# Mutating a minibinder against a mycobacterial thioesterase superfamily protein

The target is a thioesterase superfamily protein from Mycobacteriaceae.

Target sequence: MSENDARPRSAGPGTRLRIEPRWTDLDPQGHVTNSVFLVYAEEARARYLRDLVPGVWNSIVVVHNSVDYHAPVFETDVVEIVSSIERVGTSSLTTVSEMSTARGRCATVRTVQVVLGEDGTKSRPWTEPERAALNGALAKEG

Starting minibinder: SREPGDEVLGRYTSRGPKVEDSEVELLRDADGRPRRRIDVTFRPEFYREMRNVATYARAFDEIQDAALRALQ

Here is the predicted structure of the unmutated complex.
């Protein structure tokens, strides 16, 4: 992508990802299987969080997912995913991934993740640098 | 999440060995289009297992299938 150094930081709120459904993503009716939207959302979150809080991905776990299914997605569609942070708790993070195709809105995935401590069994508070990075990404500028 | 004008057509809730709480809602939006919402909260004992998307996506499929059978 070329020489447009005029772009400030990101192209918009959160991160953007485009996914073309794979043959194995489809159910027998030729629609993307509903649970596959979780896979798409995880890909988007992984890319987003890798840059925002390097090294944290291997310590976070999913504790809650909420999926709104708005419309089916077909094999020839391209899914555009826009992800952002909705909330930062003491040990938790809520991310929203909005998904659409050329035909409109198809899914909204909200995921709550918790960061685990060194023993991998209990949550821990975000560190100060982690919390600052996450809060800096929150869409709360008034 | 539920939006203004949404009509709830059916609701299914469950708990399981790894799932603290789940809810499936069949909805009709303000424009009359069908949609559905699925919420799953995992039990703390299984958080490490739920690091893998294939594992928690399978739980969603199972819950959705159970809800559809129950709600017809």
């Amino acid at each position: 992508m070329s020489e447009n150094d005029a772009r400030p930081r990101s192209a918009g709120p959160g991160t953007r990802l485009r996914i073309e459904p794979r043959w194995t993503d489809l159910d027998p009716q030729g629609h993307v299987t509903n649970s596959v939207f979780l896979v798409y959302a995880e890909e988007a979150r992984a890319r987003y969080l890798r840059d925002l809080v390097p090294g944290v991905w291997n310590s976070i776990v999913v504790v809650h997912n909420s999926v709104d299914y708005h419309a089916p997605v077909f094999e020839t569609d391209v899914v555009e995913i826009v992800s952002s942070i909705e909330r930062v708790g003491t040990s938790s993070l809520t991310t929203v991934s909005e998904m659409s195709t050329a035909r409109g809105r198809c899914a909204t995935v909200r995921t709550v993740q918790v960061v685990l401590g060194e023993d991998g069994t209990k949550s821990r508070p975000w560190t100060e640098p982690e919390r600052a990075a996450l809060n800096g990404a929150l869409a709360k500028e008034g | 999440s539920r939006e203004p004008g949404d009509e709830v057509l059916g609701r299914y809730t469950s708990r399981g060995p790894k799932v603290e709480d789940s809810e499936v809602e069949l909805l009709r939006d303000a424009d009359g289009r069908p949609r559905r919402r699925i919420d799953v909260t995992f039990r703390p004992e299984f958080y490490r297992e739920m690091r893998n998307v294939a594992t928690y996506a399978r739980a969603f499929d199972e819950i959705q299938d159970a809800a559809l059978r129950a709600l017809q």

All structures and binding effects described here are computed predictions, not measurements.

## Trial 1

The first mutation is valine 53 to tyrosine, in the binder's second helix. Val53 rests against Leu38, Val39 and Glu42 on a target helix.

The variant underperforms the starting design in silico. Tyr53 keeps target Val39 and Glu42 but leaves Leu38, and binder Tyr56 loses its hydrogen bond to target Arg45. The ring is probably too bulky for this site.

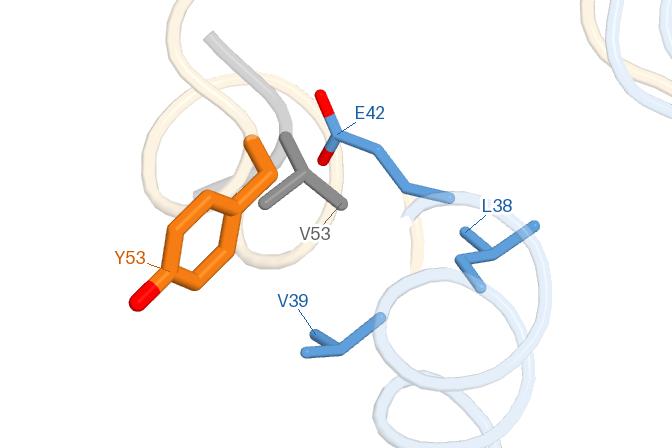
Valine 53 to tyrosine beside target Leu38, Val39 and Glu42, with the old side chain gray, the new one orange and target residues blue. Each close-up shows one of several predicted models, with close polar atoms joined by dashes; the discussion ignores those that don't recur across predictions.

## Trial 2

The same valine 53, which has the target's acidic Glu42 among its neighbors, is changed to arginine.

This mutation is predicted to impair binding. Arg53 forms a salt bridge with Glu42 but loses Leu38, while binder Tyr56 shifts toward Glu42 and away from target Arg45 and Val62. An ion pair apparently cannot replace the fit of a compact side chain. The starting design remains the baseline.

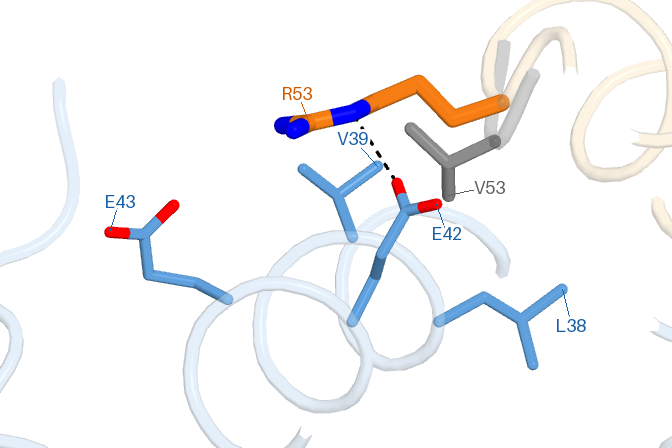
Valine 53 to arginine, with target Leu38, Val39, Glu42 and Glu43.

## Trial 3

Farther along the second helix, the mutation is phenylalanine 60 to glutamine. Phe60 lies against target Leu38, Asn65 and Val67.

The variant outperforms the baseline in silico and replaces it. Gln60 retains Leu38 and hydrogen-bonds to Asn65, although the Val67 contact disappears, as does that between binder Val53 and target Leu38. The likely gain is a partner for the polar Asn65, which a phenyl ring cannot satisfy.

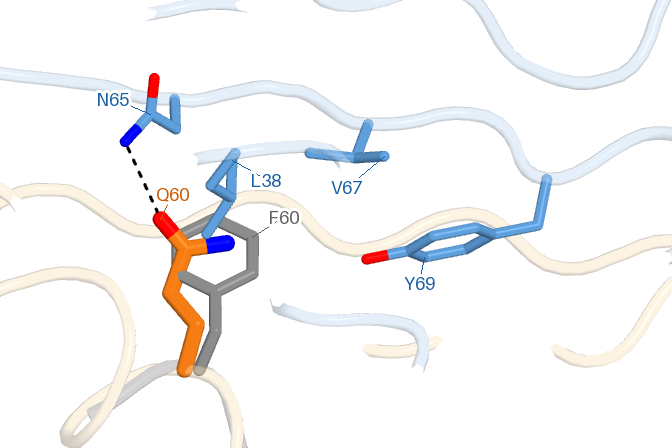
Phenylalanine 60 to glutamine, with target Leu38, Asn65, Val67 and Tyr69.

## Trial 4

One helical turn earlier, the binder is mutated from tyrosine 56 to histidine. In the baseline, Tyr56 touches target Leu38 and Val62 and hydrogen-bonds to Glu42 and Arg45.

Binding is predicted to be greatly impaired. The complex cannot be modelled reliably, so the new contacts are unknown. Histidine's short, rigid side chain may be unable to reach suitable polar partners.

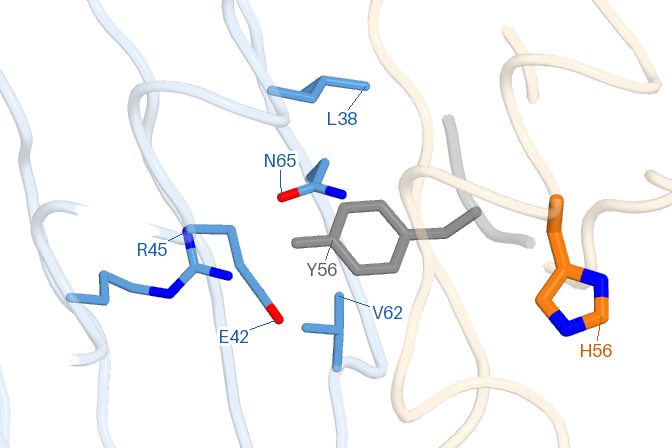
Tyrosine 56 to histidine, laid onto the baseline pose near target Leu38, Glu42, Arg45 and Val62.

## Trial 5

Two mutations fall in the binder's third strand: arginine 36 to asparagine and phenylalanine 42 to valine. Arg36 lies against target Tyr69, and Phe42 against Val62 and Val63. Their backbones pair with Tyr69 and Val63, respectively.

In silico, the variant underperforms severely and has no dependable binding pose. Both substitutes are shorter and might weaken packing at opposite ends of the paired strand, but their effects cannot be separated.

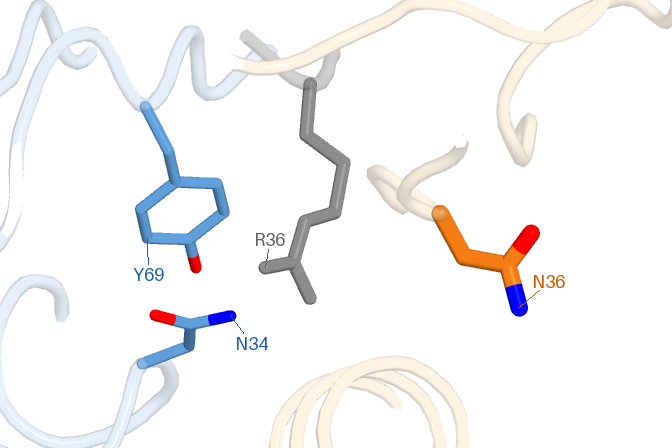
Arginine 36 to asparagine, laid onto the baseline pose near target Asn34 and Tyr69.

## Trial 6

This trial combines arginine 35 to lysine with tyrosine 56 to glutamate. Binder Arg35 forms a salt bridge with target Asp68, while Tyr56 contacts Leu38, Val62, Glu42 and Arg45.

The pair is predicted to impair binding greatly, and the binder's placement is again uncertain. Lysine preserves the positive charge, whereas glutamate puts an acid near target Glu42. Repulsion there is plausible, though neither mutation is tested alone.

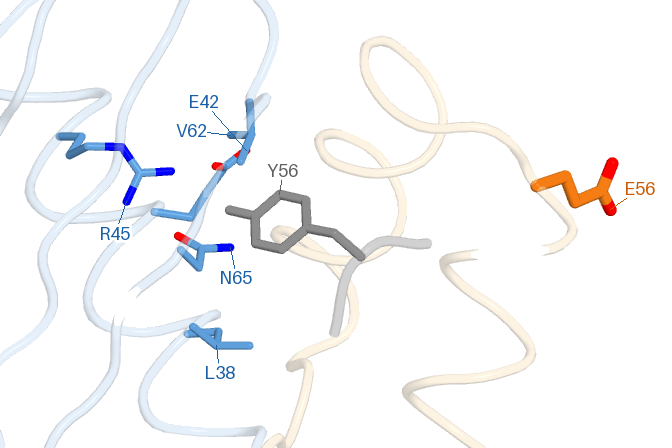
Tyrosine 56 to glutamate, laid onto the baseline pose near target Leu38, Glu42, Arg45 and Val62.

## Trial 7

The binder's strand now takes a single mutation, arginine 36 to methionine. Arg36 meets target Tyr69 through both packing and backbone hydrogen bonding.

Methionine is predicted to improve binding, and Met36 joins Gln60 in the baseline. The contacts are unchanged, so they do not explain the gain. Perhaps methionine supplies a long nonpolar surface for the aromatic ring without the cost of shielding a charge from water.

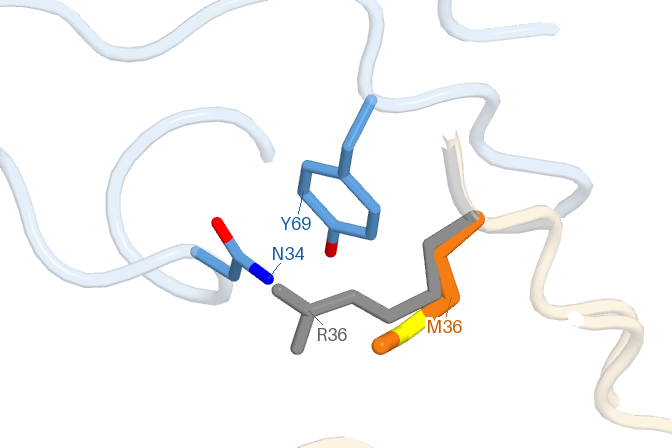
Arginine 36 to methionine, with target Asn34 and Tyr69.

## Trial 8

The next mutation is methionine 36 to alanine, at the same binder position facing target Tyr69.

Alanine underperforms in silico, and methionine stays. The backbone hydrogen bond survives, but packing against Tyr69 is lost. This suggests that strand pairing is only part of the position's contribution and that the side chain needs enough length to reach the ring.

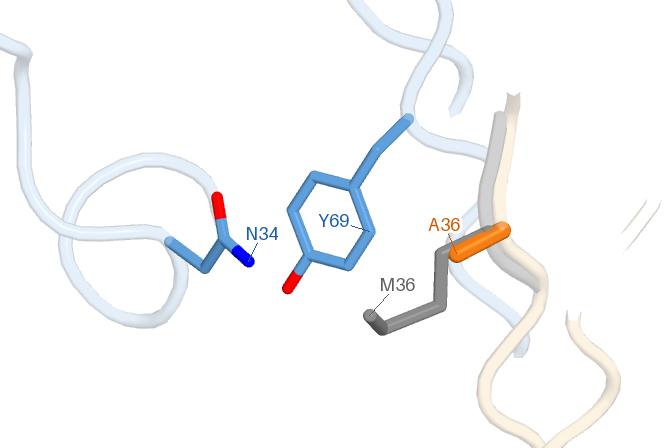
Methionine 36 to alanine, with target Asn34 and Tyr69.

## Trial 9

Here the mutations are aspartate 39 to glutamate and glutamine 60 to phenylalanine. Binder Asp39, in the third strand, touches target His64 and Ser66 and hydrogen-bonds to the serine. Gln60 touches Leu38 and hydrogen-bonds to Asn65.

Together they are predicted to impair binding. Glu39 keeps its neighbors and Phe60 regains target Val67, but both hydrogen bonds vanish, and binder Phe42 leaves target Val62. The result agrees with the preference for glutamine in trial 3, though this pair alone cannot establish the cause.

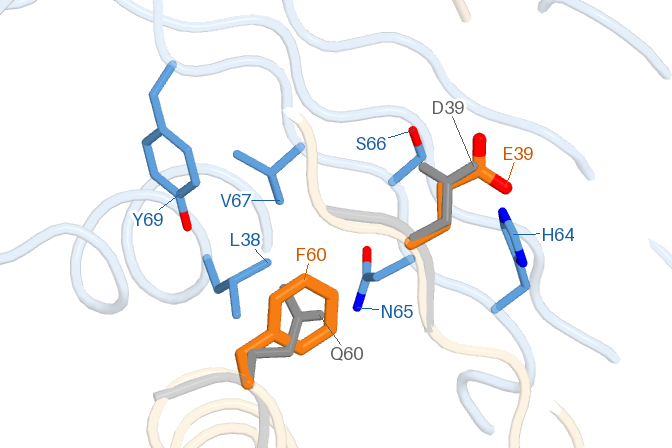
Glutamine 60 to phenylalanine and aspartate 39 to glutamate, with target Leu38, His64, Asn65, Ser66 and Val67.

## Trial 10

Arginine 51 to glutamate, in the binder's first helix, is paired with aspartate 61 to leucine, in its second. Arg51 rests on target Asn58 and Val61 and hydrogen-bonds to the Asn58 backbone. Asp61 hydrogen-bonds to target Ser35.

The variant underperforms in silico by a wide margin. Glu51 only grazes target Glu42, Ile60 and Val61, and Leu61 scarcely reaches Ser35. Losing polar anchors on both helices probably contributes.

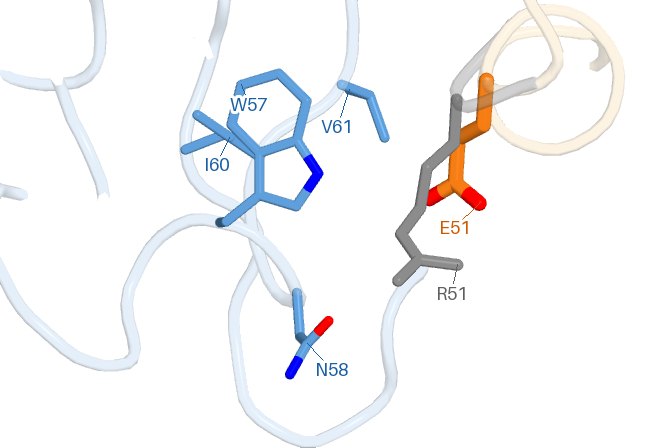
Arginine 51 to glutamate, with target Trp57, Asn58, Ile60 and Val61.

## Trial 11

Arginine 51 to glutamate is now made alone, at the binder position that contacts target Asn58 and Val61.

Predicted binding is impaired, though less than with the pair. Glu51 retains Val61 but loses Asn58, probably because a carboxylate cannot donate a hydrogen bond to a backbone carbonyl. The larger loss in trial 10 suggests that replacing binder Asp61 carries an additional cost.

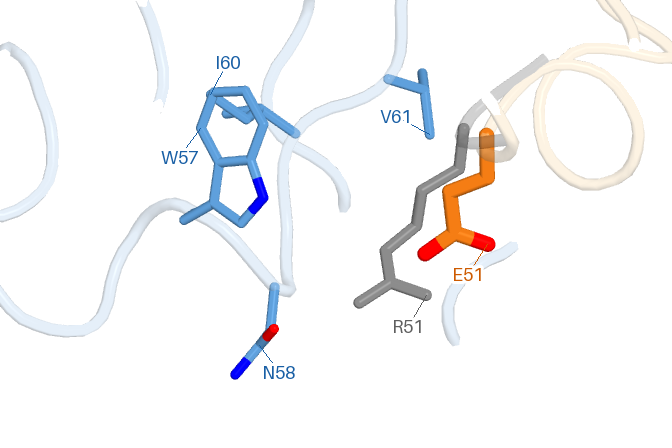
Arginine 51 to glutamate as a single mutation, with target Trp57, Asn58, Ile60 and Val61.

## Trial 12

Aspartate 39 to glutamate is also examined alone. Binder Asp39 lies against target His64 and hydrogen-bonds to Ser66.

The variant roughly matches the baseline in silico and is not adopted. Glu39 gives up His64 but keeps its packing and hydrogen bond with Ser66. Either acid seems acceptable, which points to Phe60 as the main liability in trial 9.

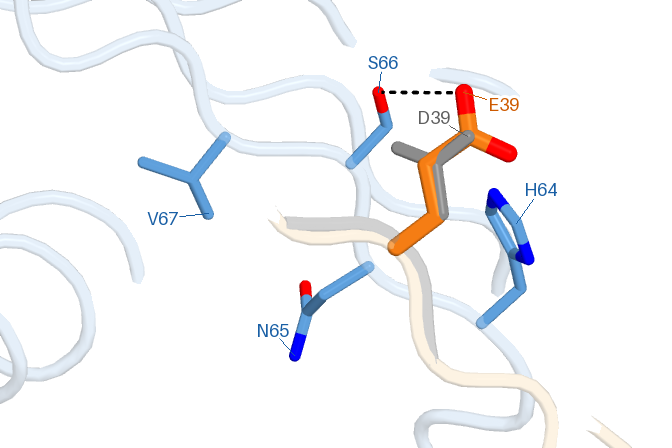
Aspartate 39 to glutamate, with target His64, Asn65, Ser66 and Val67.

## Trial 13

The binder receives aspartate 39 to tyrosine and valine 53 to tyrosine. Asp39 contacts target His64 and Ser66, while Val53 now touches Val39 and Glu42.

The prediction is greatly impaired binding. Both tyrosines keep those neighbors, but the Ser66 hydrogen bond is lost. A new salt bridge from binder Arg37 to target Asp68 and a hydrogen bond from binder Gln60 to target Tyr69 do not compensate. Tyr53 is already unfavorable in trial 1, and Tyr39 may add to the penalty.

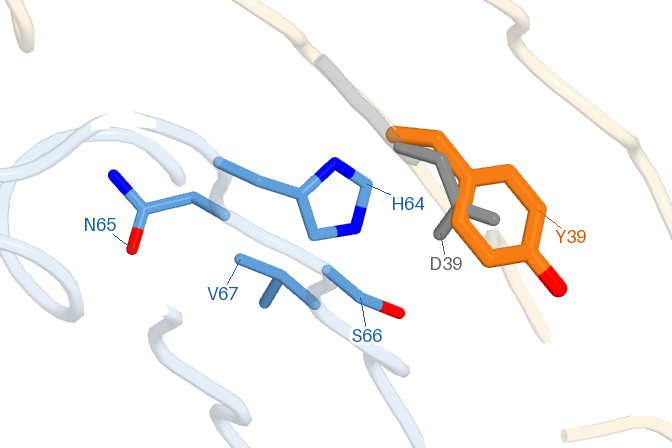
Aspartate 39 to tyrosine, with target His64, Asn65, Ser66 and Val67.

## Trial 14

This trial joins glutamate 3 to arginine with arginine 51 to glutamine. Glu3, in the binder's N-terminal loop, forms a salt bridge with target Arg105. Arg51 contacts target Val61 and the Asn58 backbone.

Predicted binding is essentially unchanged, so the baseline stands. Arg3 sits near the like charges of target Arg105 and Arg110. Gln51 keeps Val61 and hydrogen-bonds to the target's Ile60 backbone, and binder Arg35 gains packing on target Asp68. Opposing effects could cancel, but the salt bridge may be dispensable and glutamine an adequate donor.

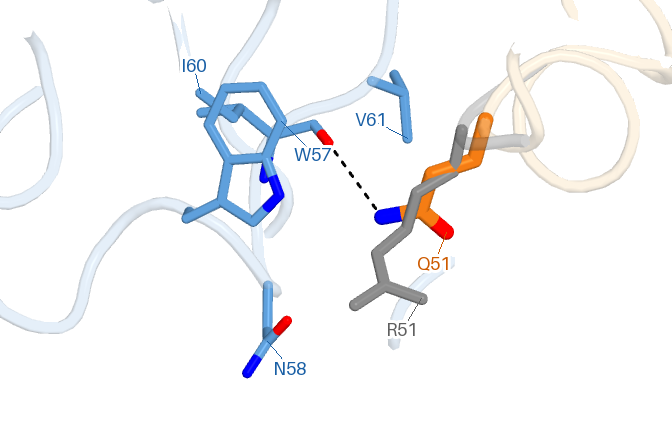
Arginine 51 to glutamine, with target Trp57, Asn58, Ile60 and Val61.

## Trial 15

In the binder's third strand, the mutation is arginine 37 to phenylalanine. Arg37 rests against target Asp68.

In silico, the variant performs about as well as the baseline and is set aside. Phe37 covers target Ser66 as well as Asp68, while binder Asp39 moves its hydrogen bond from Ser66 to His64. The wider contact seems to bring no net benefit on this polar surface.

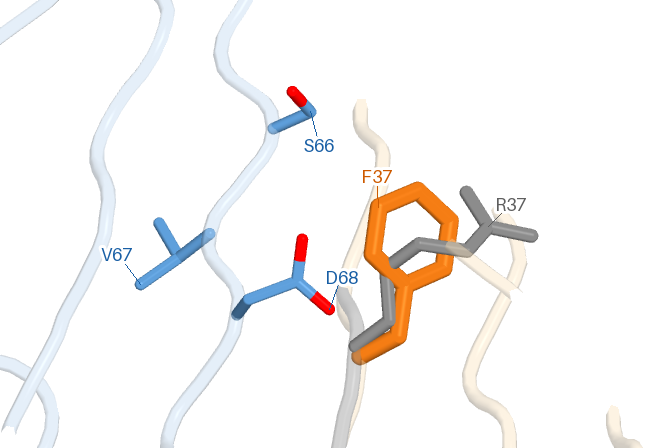
Arginine 37 to phenylalanine, with target Ser66, Val67 and Asp68.

## Trial 16

Arginine 37 to phenylalanine is combined with tyrosine 56 to glutamine. Binder Arg37 touches target Asp68, while Tyr56 packs against Leu38 and Val62 and hydrogen-bonds to Arg45.

The combination outperforms the baseline in silico, and both mutations are kept. Phe37 again covers Ser66 and Asp68. Gln56 retains Val62 and hydrogen-bonds to target Asn65, giving up Leu38 and Arg45. Binder Val53 regains target Leu38 and binder Arg35 hydrogen-bonds to target His70, while binder Ile38 leaves target Tyr69 and binder Asp39 loses its Ser66 hydrogen bond.

Since Phe37 alone makes little difference, Gln56 probably drives the gain, although the two may cooperate. Its flexible, neutral amide may suit this site better than a rigid ring or an acid.

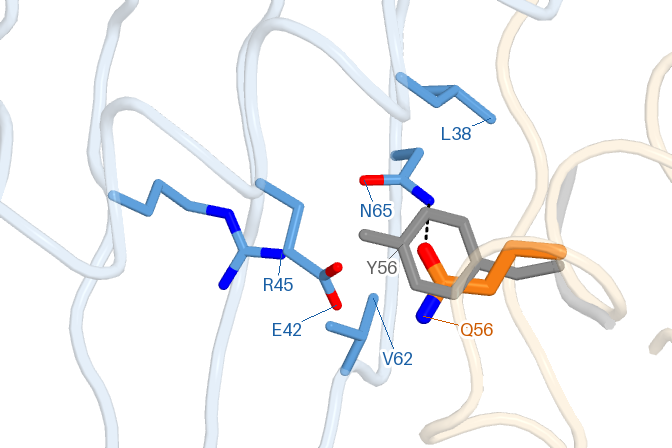
Tyrosine 56 to glutamine, with target Leu38, Glu42, Arg45, Val62 and Asn65.

## The final design

The best design overall carries Met36, Phe37, Gln56 and Gln60. It far outperforms the starting design in silico, with a confidently predicted interface.

Final minibinder: SREPGDEVLGRYTSRGPKVEDSEVELLRDADGRPRMFIDVTFRPEFYREMRNVATQARAQDEIQDAALRALQ

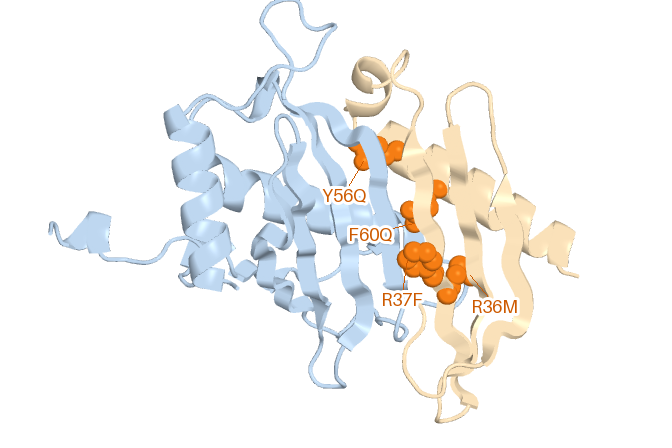
The final complex, with the target pale blue, the binder pale orange and the mutated side chains as orange spheres.

## What the target asks of a binder

The predictions favor a binder strand, residues 36 to 42, whose backbone pairs with the target from Val63 to Tyr69. A long nonpolar side chain at binder position 36 suits target Tyr69, and Phe42 covers target Val62 and Val63. Binder position 37 accepts arginine or phenylalanine, and position 39 either acid.

On the binder's second helix, the predictions favor compact valine at 53 and glutamines at 56 and 60. In the final model, Gln56 supplies the hydrogen bond to target Asn65, while Gln60 packs against Ser35 and Leu38. Binder position 51 appears to need a donor for the target backbone, and position 61 a polar partner for target Ser35.

The binder residues to avoid, by these predictions, are tyrosine or arginine at 53, histidine at 56, phenylalanine at 60, alanine at 36 and glutamate at 51. Lys35, Asn36, Tyr39, Val42, Glu56 and Leu61 appear only in unfavorable pairs, so their individual costs remain uncertain.